The starting design was an 82-residue helical minibinder that rested its first and third helices against a BLUF domain-containing protein from Pseudomonadota. All structures and outcomes described here were computed, and no binding was measured.

Target sequence: MGDLYNIAYISKNAIHGNHEEIKQQISDILAKAQKNNPVRGISGALLYSGGYFCQVIEGPEDEIEELFEIIQMDDRHSDVTVLHFEPLEERGFSDWSMAFAGIEENMRFDIDGIKNSKDELAMKETGKALVNVLELLVSQHQSVSKG

Starting binder sequence: SNSEMFNFLLSLMILIYRFGIEALENQGGSEEARELEEELERLYEEAKEEIEEAYEEGDPEGAYRLFQEFLEEMRRLQRRLQ

This is the structural model for those sequences.
């Protein structure tokens, strides 16, 4: 039992297939999260960009930790890199059990550079930036990206 | 390194810009949407230039602050869309 936390992380896509097959698997991931997250008191957002997943989930600390362990075991991604895991004053995604921020096929993130960072302040600020970006993107693209 | 984290921030800015343009194009091409696209482009280019200058001058904390200001401006622009 704990206060509200969020965890922001990036992972590498491991879904095999063409663009449409990847989009279908992302849709399946979203549907399962949207069904299961409310039971845990969890909200969040997912972005897929250039072969990488960028995600934030927020909720009670113990539920976040338990769900994140499950997420780390999912074969549809690898190289999970946590940018921050911090207490949260209020939810950023309270209306969404898992919002979809969008799909961008042509931009790559430099995840290796992020993984090699030794600057804890830069890492924490980058995680906060990702959270804020996902909040904005969800507002911009929610109705367009839903099937 | 700090340069790699900075490049990640620039990538996030590009992503916001591109999805912002996509969202405005989905508004059906109204005159208001076109005006917001031009404003979005100016905002993005000005912020990117300022953030790059702050980083080049050895002020990474300033670059993060300018990035947060960019996000605030994007939120204001988004509210005008709705």
């Amino acid at each position: 039992m704990g206060d509200l936390y969020n965890i922001a992380y990036i992972s590498k896509n491991a879904i095999h297939g063409n663009h449409e097959e990847i989009k279908q698997q992302i849709s399946d991931i979203l549907a399962k999260a949207q069904k299961n997250n409310p039971v845990r008191g969890i909200s969040g957002a997912l972005l897929y960009s250039g072969g990488y997943f960028c995600q934030v989930i927020e909720g009670p600390e113990d539920e976040i930790e338990e769900l994140f362990e499950i997420i780390q075991m999912d074969d549809r991604h690898s190289d999970v890199t946590v940018l921050h895991f911090e207490p949260l004053e209020e939810r950023g995604f309270s209306d969404w059990s898992m919002a979809f921020a969008g799909i961008e096929e042509n931009m790559r993130f430099d995840i290796d550079g992020i993984k090699n960072s030794k600057d804890e302040l830069a890492m924490k600020e980058t995680g906060k930036a990702l959270v804020n970006v996902l909040e904005l993107l969800v507002s911009q693209h929610q109705s367009v990206s839903k099937g | 390194s700090n340069s790699e984290m900075f490049n990640f921030l620039l990538s996030l800015m590009i992503l916001i810009y591109r999805f912002g343009i996509e969202a405005l194009e989905n508004q059906g091409g109204s005159e208001e949407a076109r005006e917001l696209e031009e404003e979005l482009e100016r905002l993005y280019e000005e912020a990117k230039e300022e953030i790059e200058e702050a980083y080049e001058e050895g002020d990474p904390e300033g670059a993060y602050r300018l990035f947060q200001e960019f996000l605030e401006e994007m939120r204001r622009l988004q509210r005008r869309l709705q």

The binder's first helix laid M5, F8, L12, L15, I16 and F19 along a largely hydrophobic surface, formed by the target's loop around M107 and F109, neighbouring strands, and helical residues including T126, L130, V133 and L137. Its third helix followed the target from E125 to Q140, with nonpolar contacts from F67 and L71 and polar ones from Q68, R75 and Q78. Each trial altered the working design, meaning the best one found up to that point, and was compared with it. Changes always refer to binder residues.

The first trial, L12→E, was predicted to diminish binding sharply. The leucine, in the first helix, had lain against the target's L130 and V133, and the variant could not be placed reliably on the target. Burying a carboxylate among nonpolar side chains is costly, which probably explains the result.

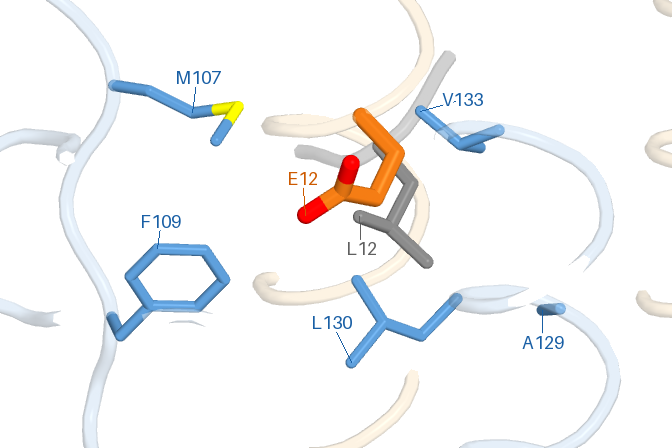
L12→E near the target's F109, L130 and V133, with the old side chain in gray, the new one in orange and target residues in blue. Dashes in these pictures mark polar contacts in a single prediction; the text counts only contacts that most of the models share.

F8→L + L9→Y also brought a large predicted fall in binding. F8 had nestled among the target's I10, F109, I114 and T126, whereas its neighbour L9 only grazed the target's A129. No dependable complex emerged, so the smaller side chain at position 8 and the bulkier one at position 9 both remained possible causes.

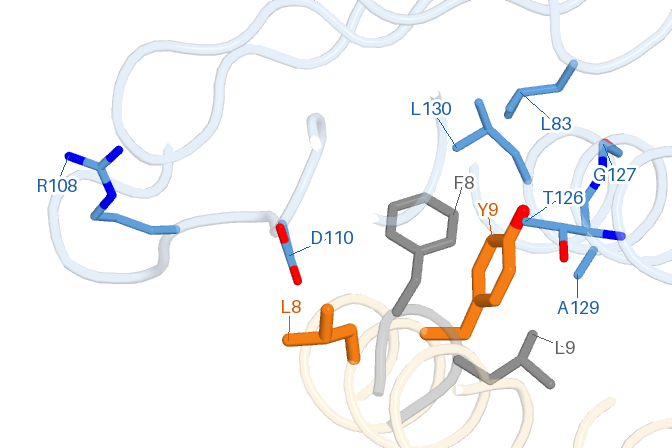
F8→L + L9→Y laid onto the earlier design's pose, near the target's L83, T126, A129 and L130.

With F8→H + I16→R, predicted binding was again greatly diminished. The pair put a polar ring into the site around the target's I10 and F109, and a positive charge where isoleucine had met the target's V133 and L136. The variant's position was uncertain, and either change could have been a poor match for these oily surfaces.

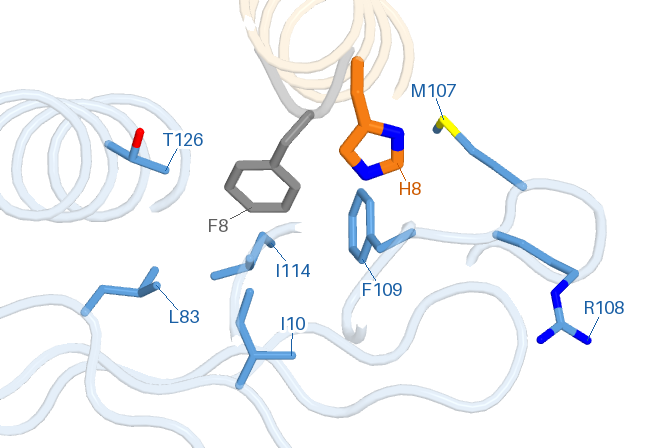
F8→H laid onto the earlier design's pose, among the target's I10, F109, I114 and T126.

In the third helix, F67→R + L71→I was predicted to diminish binding severely. F67 had covered the target's A129 and V133, and L71 its N132 and V133. The modelling gave no trustworthy arrangement. A charge on this nonpolar patch was a plausible cause, although the altered branching at position 71 may also have contributed.

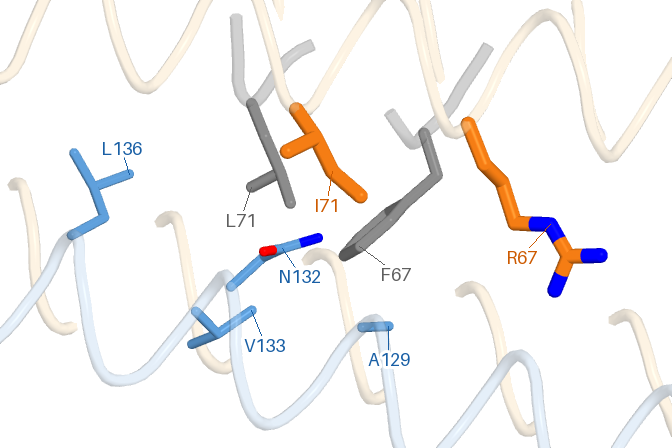
F67→R + L71→I laid onto the earlier design's pose, beside the target's A129, N132, V133 and L136.

The change I16→V was predicted to boost binding. Valine, one carbon smaller, kept the contacts with the target's V133 and L136. Elsewhere the binder's R75 came against the target's L136, while its M5 lost touch with the target's S117 and M123. The smaller side chain may have let the helices settle more comfortably, though the contacts gave no clear explanation. V16 entered the working design.

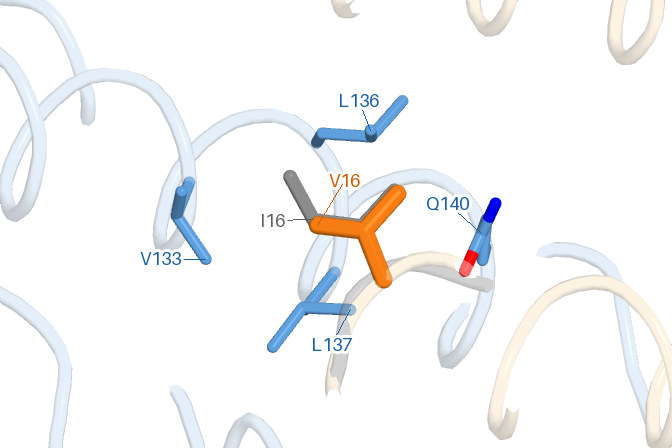
I16→V beside the target's V133, L136, L137 and Q140.

Q78→S left predicted binding essentially unchanged. Near the end of the third helix, glutamine had hydrogen-bonded to the side chain and backbone of the target's S139 and rested against its Q140. The shorter serine merely brushed Q140. Those hydrogen bonds apparently added little, perhaps because water can satisfy the same groups. The working design retained glutamine.

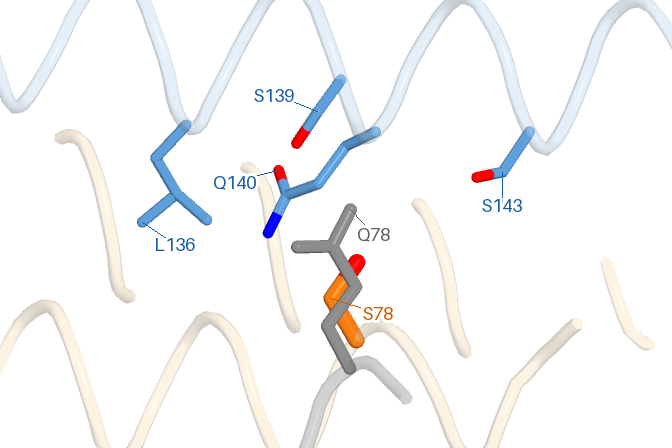
Q78→S near the target's S139 and Q140.

Nor did I14→T make an appreciable difference to predicted binding. Threonine, branched like isoleucine but smaller and more polar, preserved the contact with the target's M107, although the binder's R75 slipped away from the target's L136. This first-helix position seemed to tolerate some polarity, but the change was not carried forward.

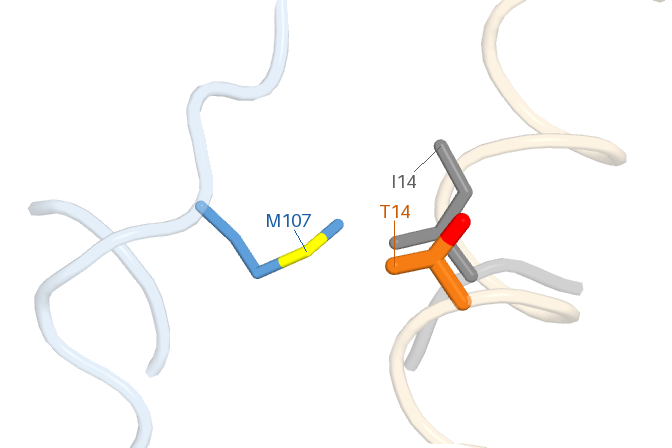
I14→T next to the target's M107.

L12→T was predicted to diminish binding. In the working design, leucine reached the target's F109, A129, L130 and V133, whereas threonine reached only V133. A new contact between the binder's M5 and the target's T126 did not compensate. Together with the glutamate result, this suggested that position 12 needed both reach and nonpolar character.

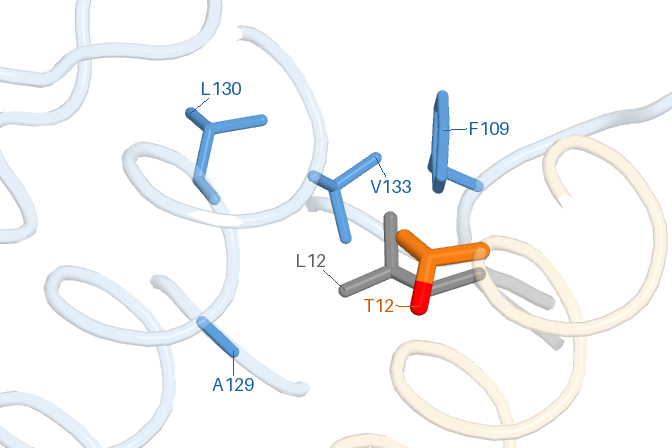
L12→T among the target's F109, A129, L130 and V133.

A steep drop in predicted binding followed F8→M + L71→S. Methionine kept the phenylalanine's contacts with the target's I10, I114 and T126 and also met F109. Serine, however, gave up the leucine's hold on the target's N132 and V133 and scarcely reached L136. The binder's M74 gained contact with that L136, but its Q68 lost the hydrogen bond to N132. The contacts pointed toward position 71, although the trial could not separate the two changes.

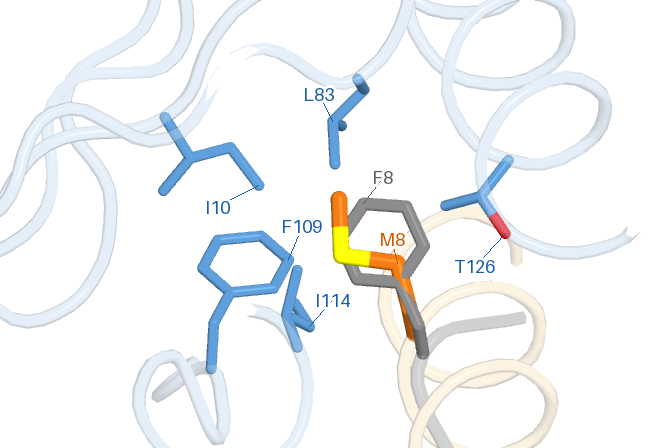
F8→M among the target's I10, F109, I114 and T126.

V16→D was predicted to diminish binding heavily. Valine had sat against the target's V133 and L136, and with aspartate the binder had no reliable placement. The two side chains are similar in size, so the likely problem was a charge on a nonpolar surface.

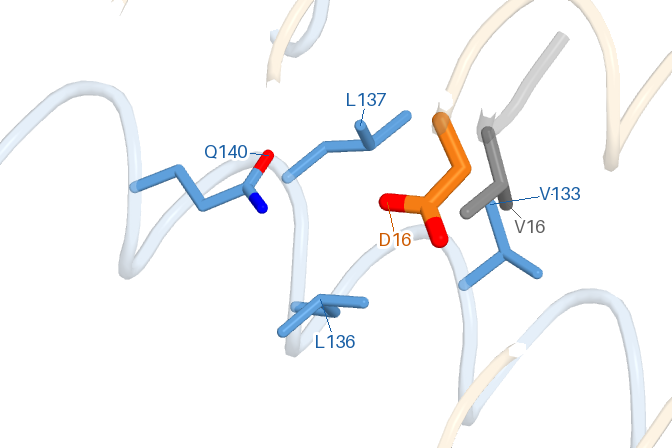
V16→D facing the target's V133, L136 and L137.

Predicted binding held steady with Q78→E. Glutamate stayed against the target's Q140 but made no hydrogen bonds to S139. As with serine, losing these bonds had no evident cost, and here a negative charge was tolerated too. The working design stayed as it was.

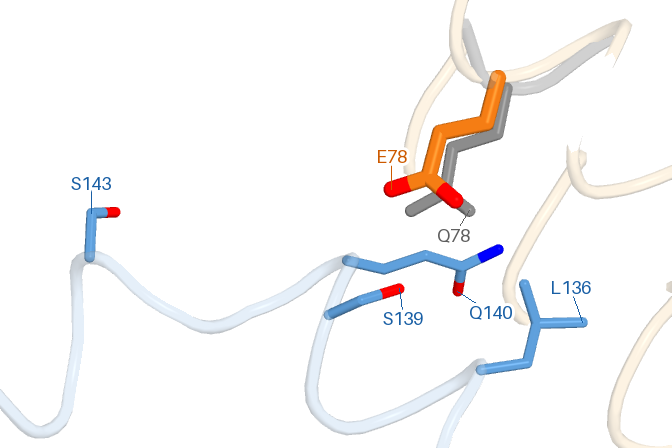
Q78→E near the target's S139 and Q140.

For L9→A + F19→W, the prediction was greatly diminished binding. Position 9 traded a glancing contact with the target's A129 for contact with T126. F19 had lain against the target's G102, E104 and L137; tryptophan kept G102 and L137, added A101 and H141, and hydrogen-bonded to E104. Yet the whole binder shifted. Its S11, L12 and I14 parted from the target's F109, A129 and M107, respectively, and its E4 came near the like-charged D110 of the target. The larger ring may have displaced the helix, but an effect of the alanine could not be excluded.

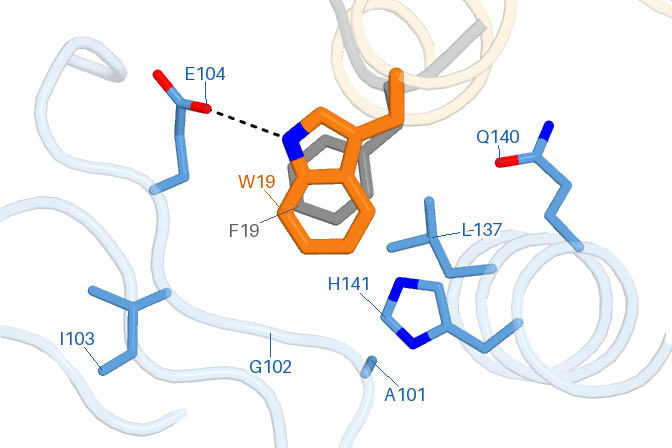
F19→W near the target's A101, G102, E104, L137 and H141.

F67→Y was predicted to diminish binding drastically. It added only a hydroxyl to the ring that had covered the target's A129 and V133, yet no convincing complex was obtained. The site may offer neither room nor a partner for a polar group, an inference consistent with the earlier variant carrying arginine here.

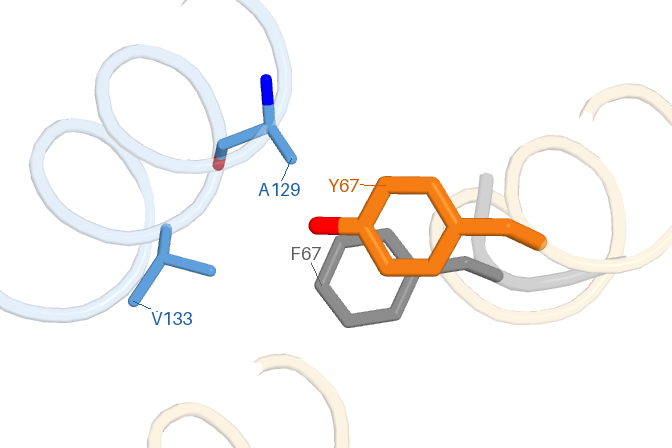
F67→Y laid onto the earlier design's pose, beside the target's A129 and V133.

Y64→E diminished predicted binding. The third-helix tyrosine had leaned on the target's E125, and glutamate kept that contact while bringing two negative charges together. The binder's Q78 also lost a hydrogen bond to the target's S139. Repulsion and the loss of the ring's broad surface were the likelier causes.

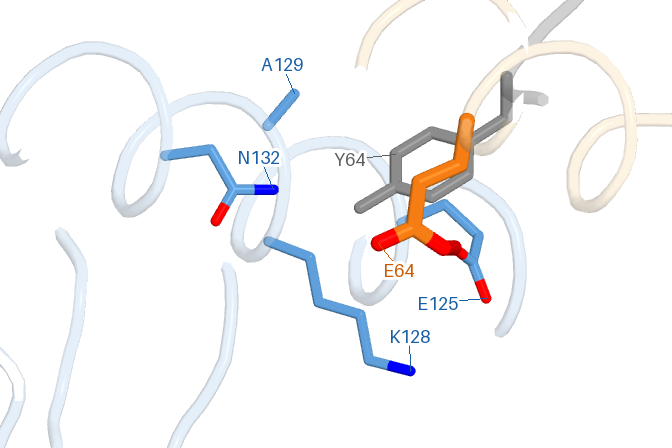
Y64→E near the target's E125 and K128.

On its own, F8→G was predicted to diminish binding by a wide margin. The ring had filled the space among the target's I10, I114 and T126, while glycine barely approached I114. The binder's E4, L15 and Q68 also lost interactions with the target's G113, E104 and N132, respectively, and a new hydrogen bond from its S11 to the target's D110 backbone did not make up for this. Glycine probably left a cavity and may have loosened the helix as well.

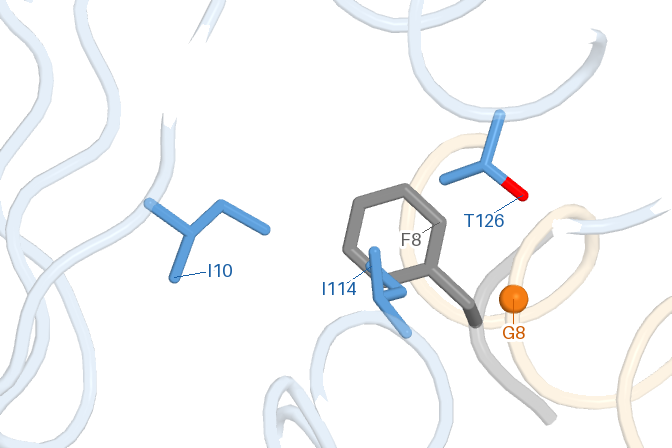
F8→G amid the target's I10, I114 and T126.

E4→D + S11→D was predicted to boost binding. Early in the first helix, D4 kept the glutamate's contact with the target's G113. S11 had met the target's F109, and D11 retained this, added M107 and hydrogen-bonded to the backbone of D110. A carboxylate can accept hydrogen bonds from a loop's backbone amides, which may explain why charge suited this site, though neither change was tested alone. Both joined the working design.

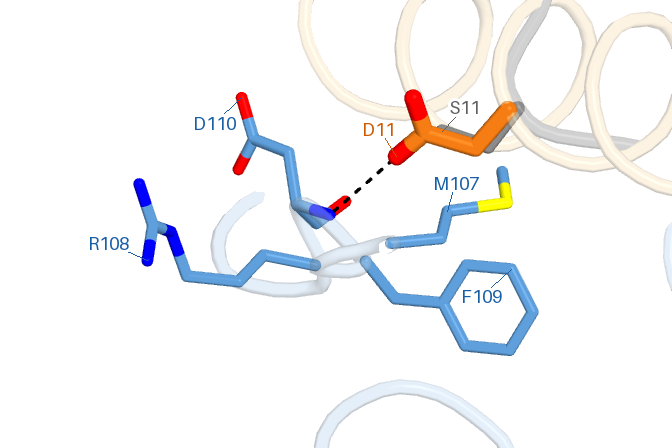
S11→D against the target's loop residues M107, R108, F109 and D110.

L15→I gave a boost in predicted binding and was carried forward. Leucine had touched the target's L47, E104, M107 and L137, while isoleucine touched only L47 and M107. Around the start of the helix, the binder's S1, N2 and D4 gained hydrogen bonds to the target's G113 backbone, D119 and D110 backbone, respectively. Meanwhile the binder's N7 and F8 parted from the target's D110 and I111. The benefit may therefore have come from reseating the helix, since local contacts did not account for it.

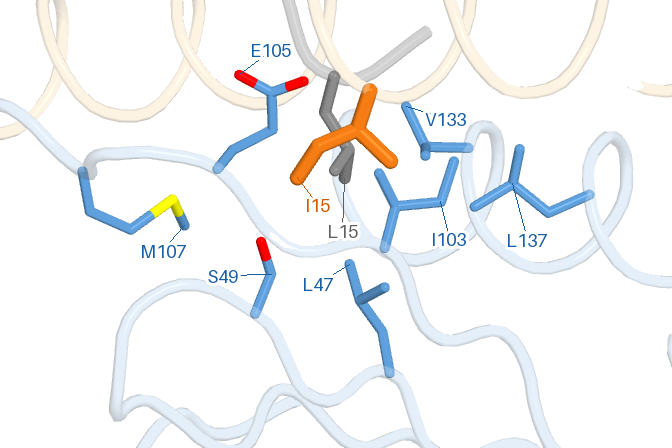
L15→I near the target's L47, M107 and L137.

With Q78→H, predicted binding stayed about the same. Histidine lay against the target's Q140 without the glutamine's hydrogen bonds to S139, reinforcing the impression of a permissive position. It was not adopted.

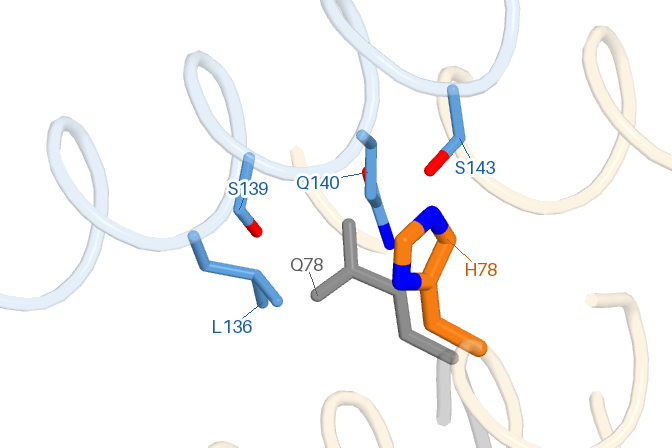
Q78→H near the target's S139 and Q140.

The best design overall carried E4→D + S11→D + L15→I + I16→V and was predicted to bind far better than the starting design. In its confidently modelled interface, the binder's D11 formed a salt bridge and a backbone hydrogen bond with the target's R108, and its R18 paired with the target's E105.

Final binder sequence: SNSDMFNFLLDLMIIVYRFGIEALENQGGSEEARELEEELERLYEEAKEEIEEAYEEGDPEGAYRLFQEFLEEMRRLQRRLQ

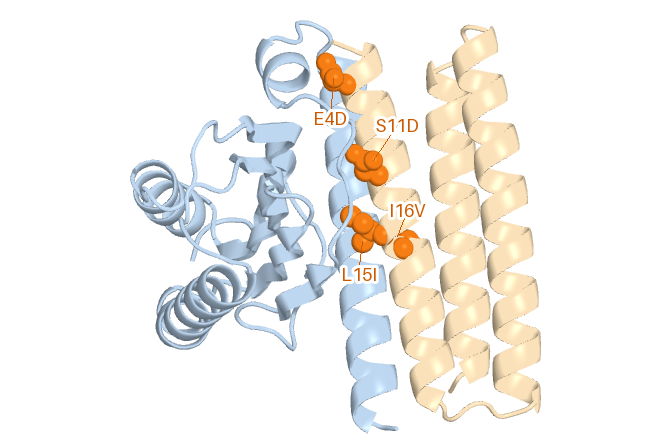
The final complex, with the target in pale blue, the binder in pale orange and side chains that differ from the start as orange spheres.

For this target, the predictions favored a closely fitted nonpolar core. It comprised the binder's F8 in the site around the target's I10 and I114, L12 against L130 and V133, and F67 over A129 and V133, together with compact branched side chains at binder positions 15 and 16. The binder's F19 and L71 also appeared worth keeping, although they were altered only in paired changes. Along the target's loop from R108 to G113, the predictions favored aspartates at binder positions 4 and 11, taken together, while positions 14 and 78 tolerated the substitutions tried. They argued against negative charge at positions 12 and 16, a short polar residue at 12, an emptied site at 8, a hydroxyl on the ring at 67, and an acidic residue at 64 facing the target's E125.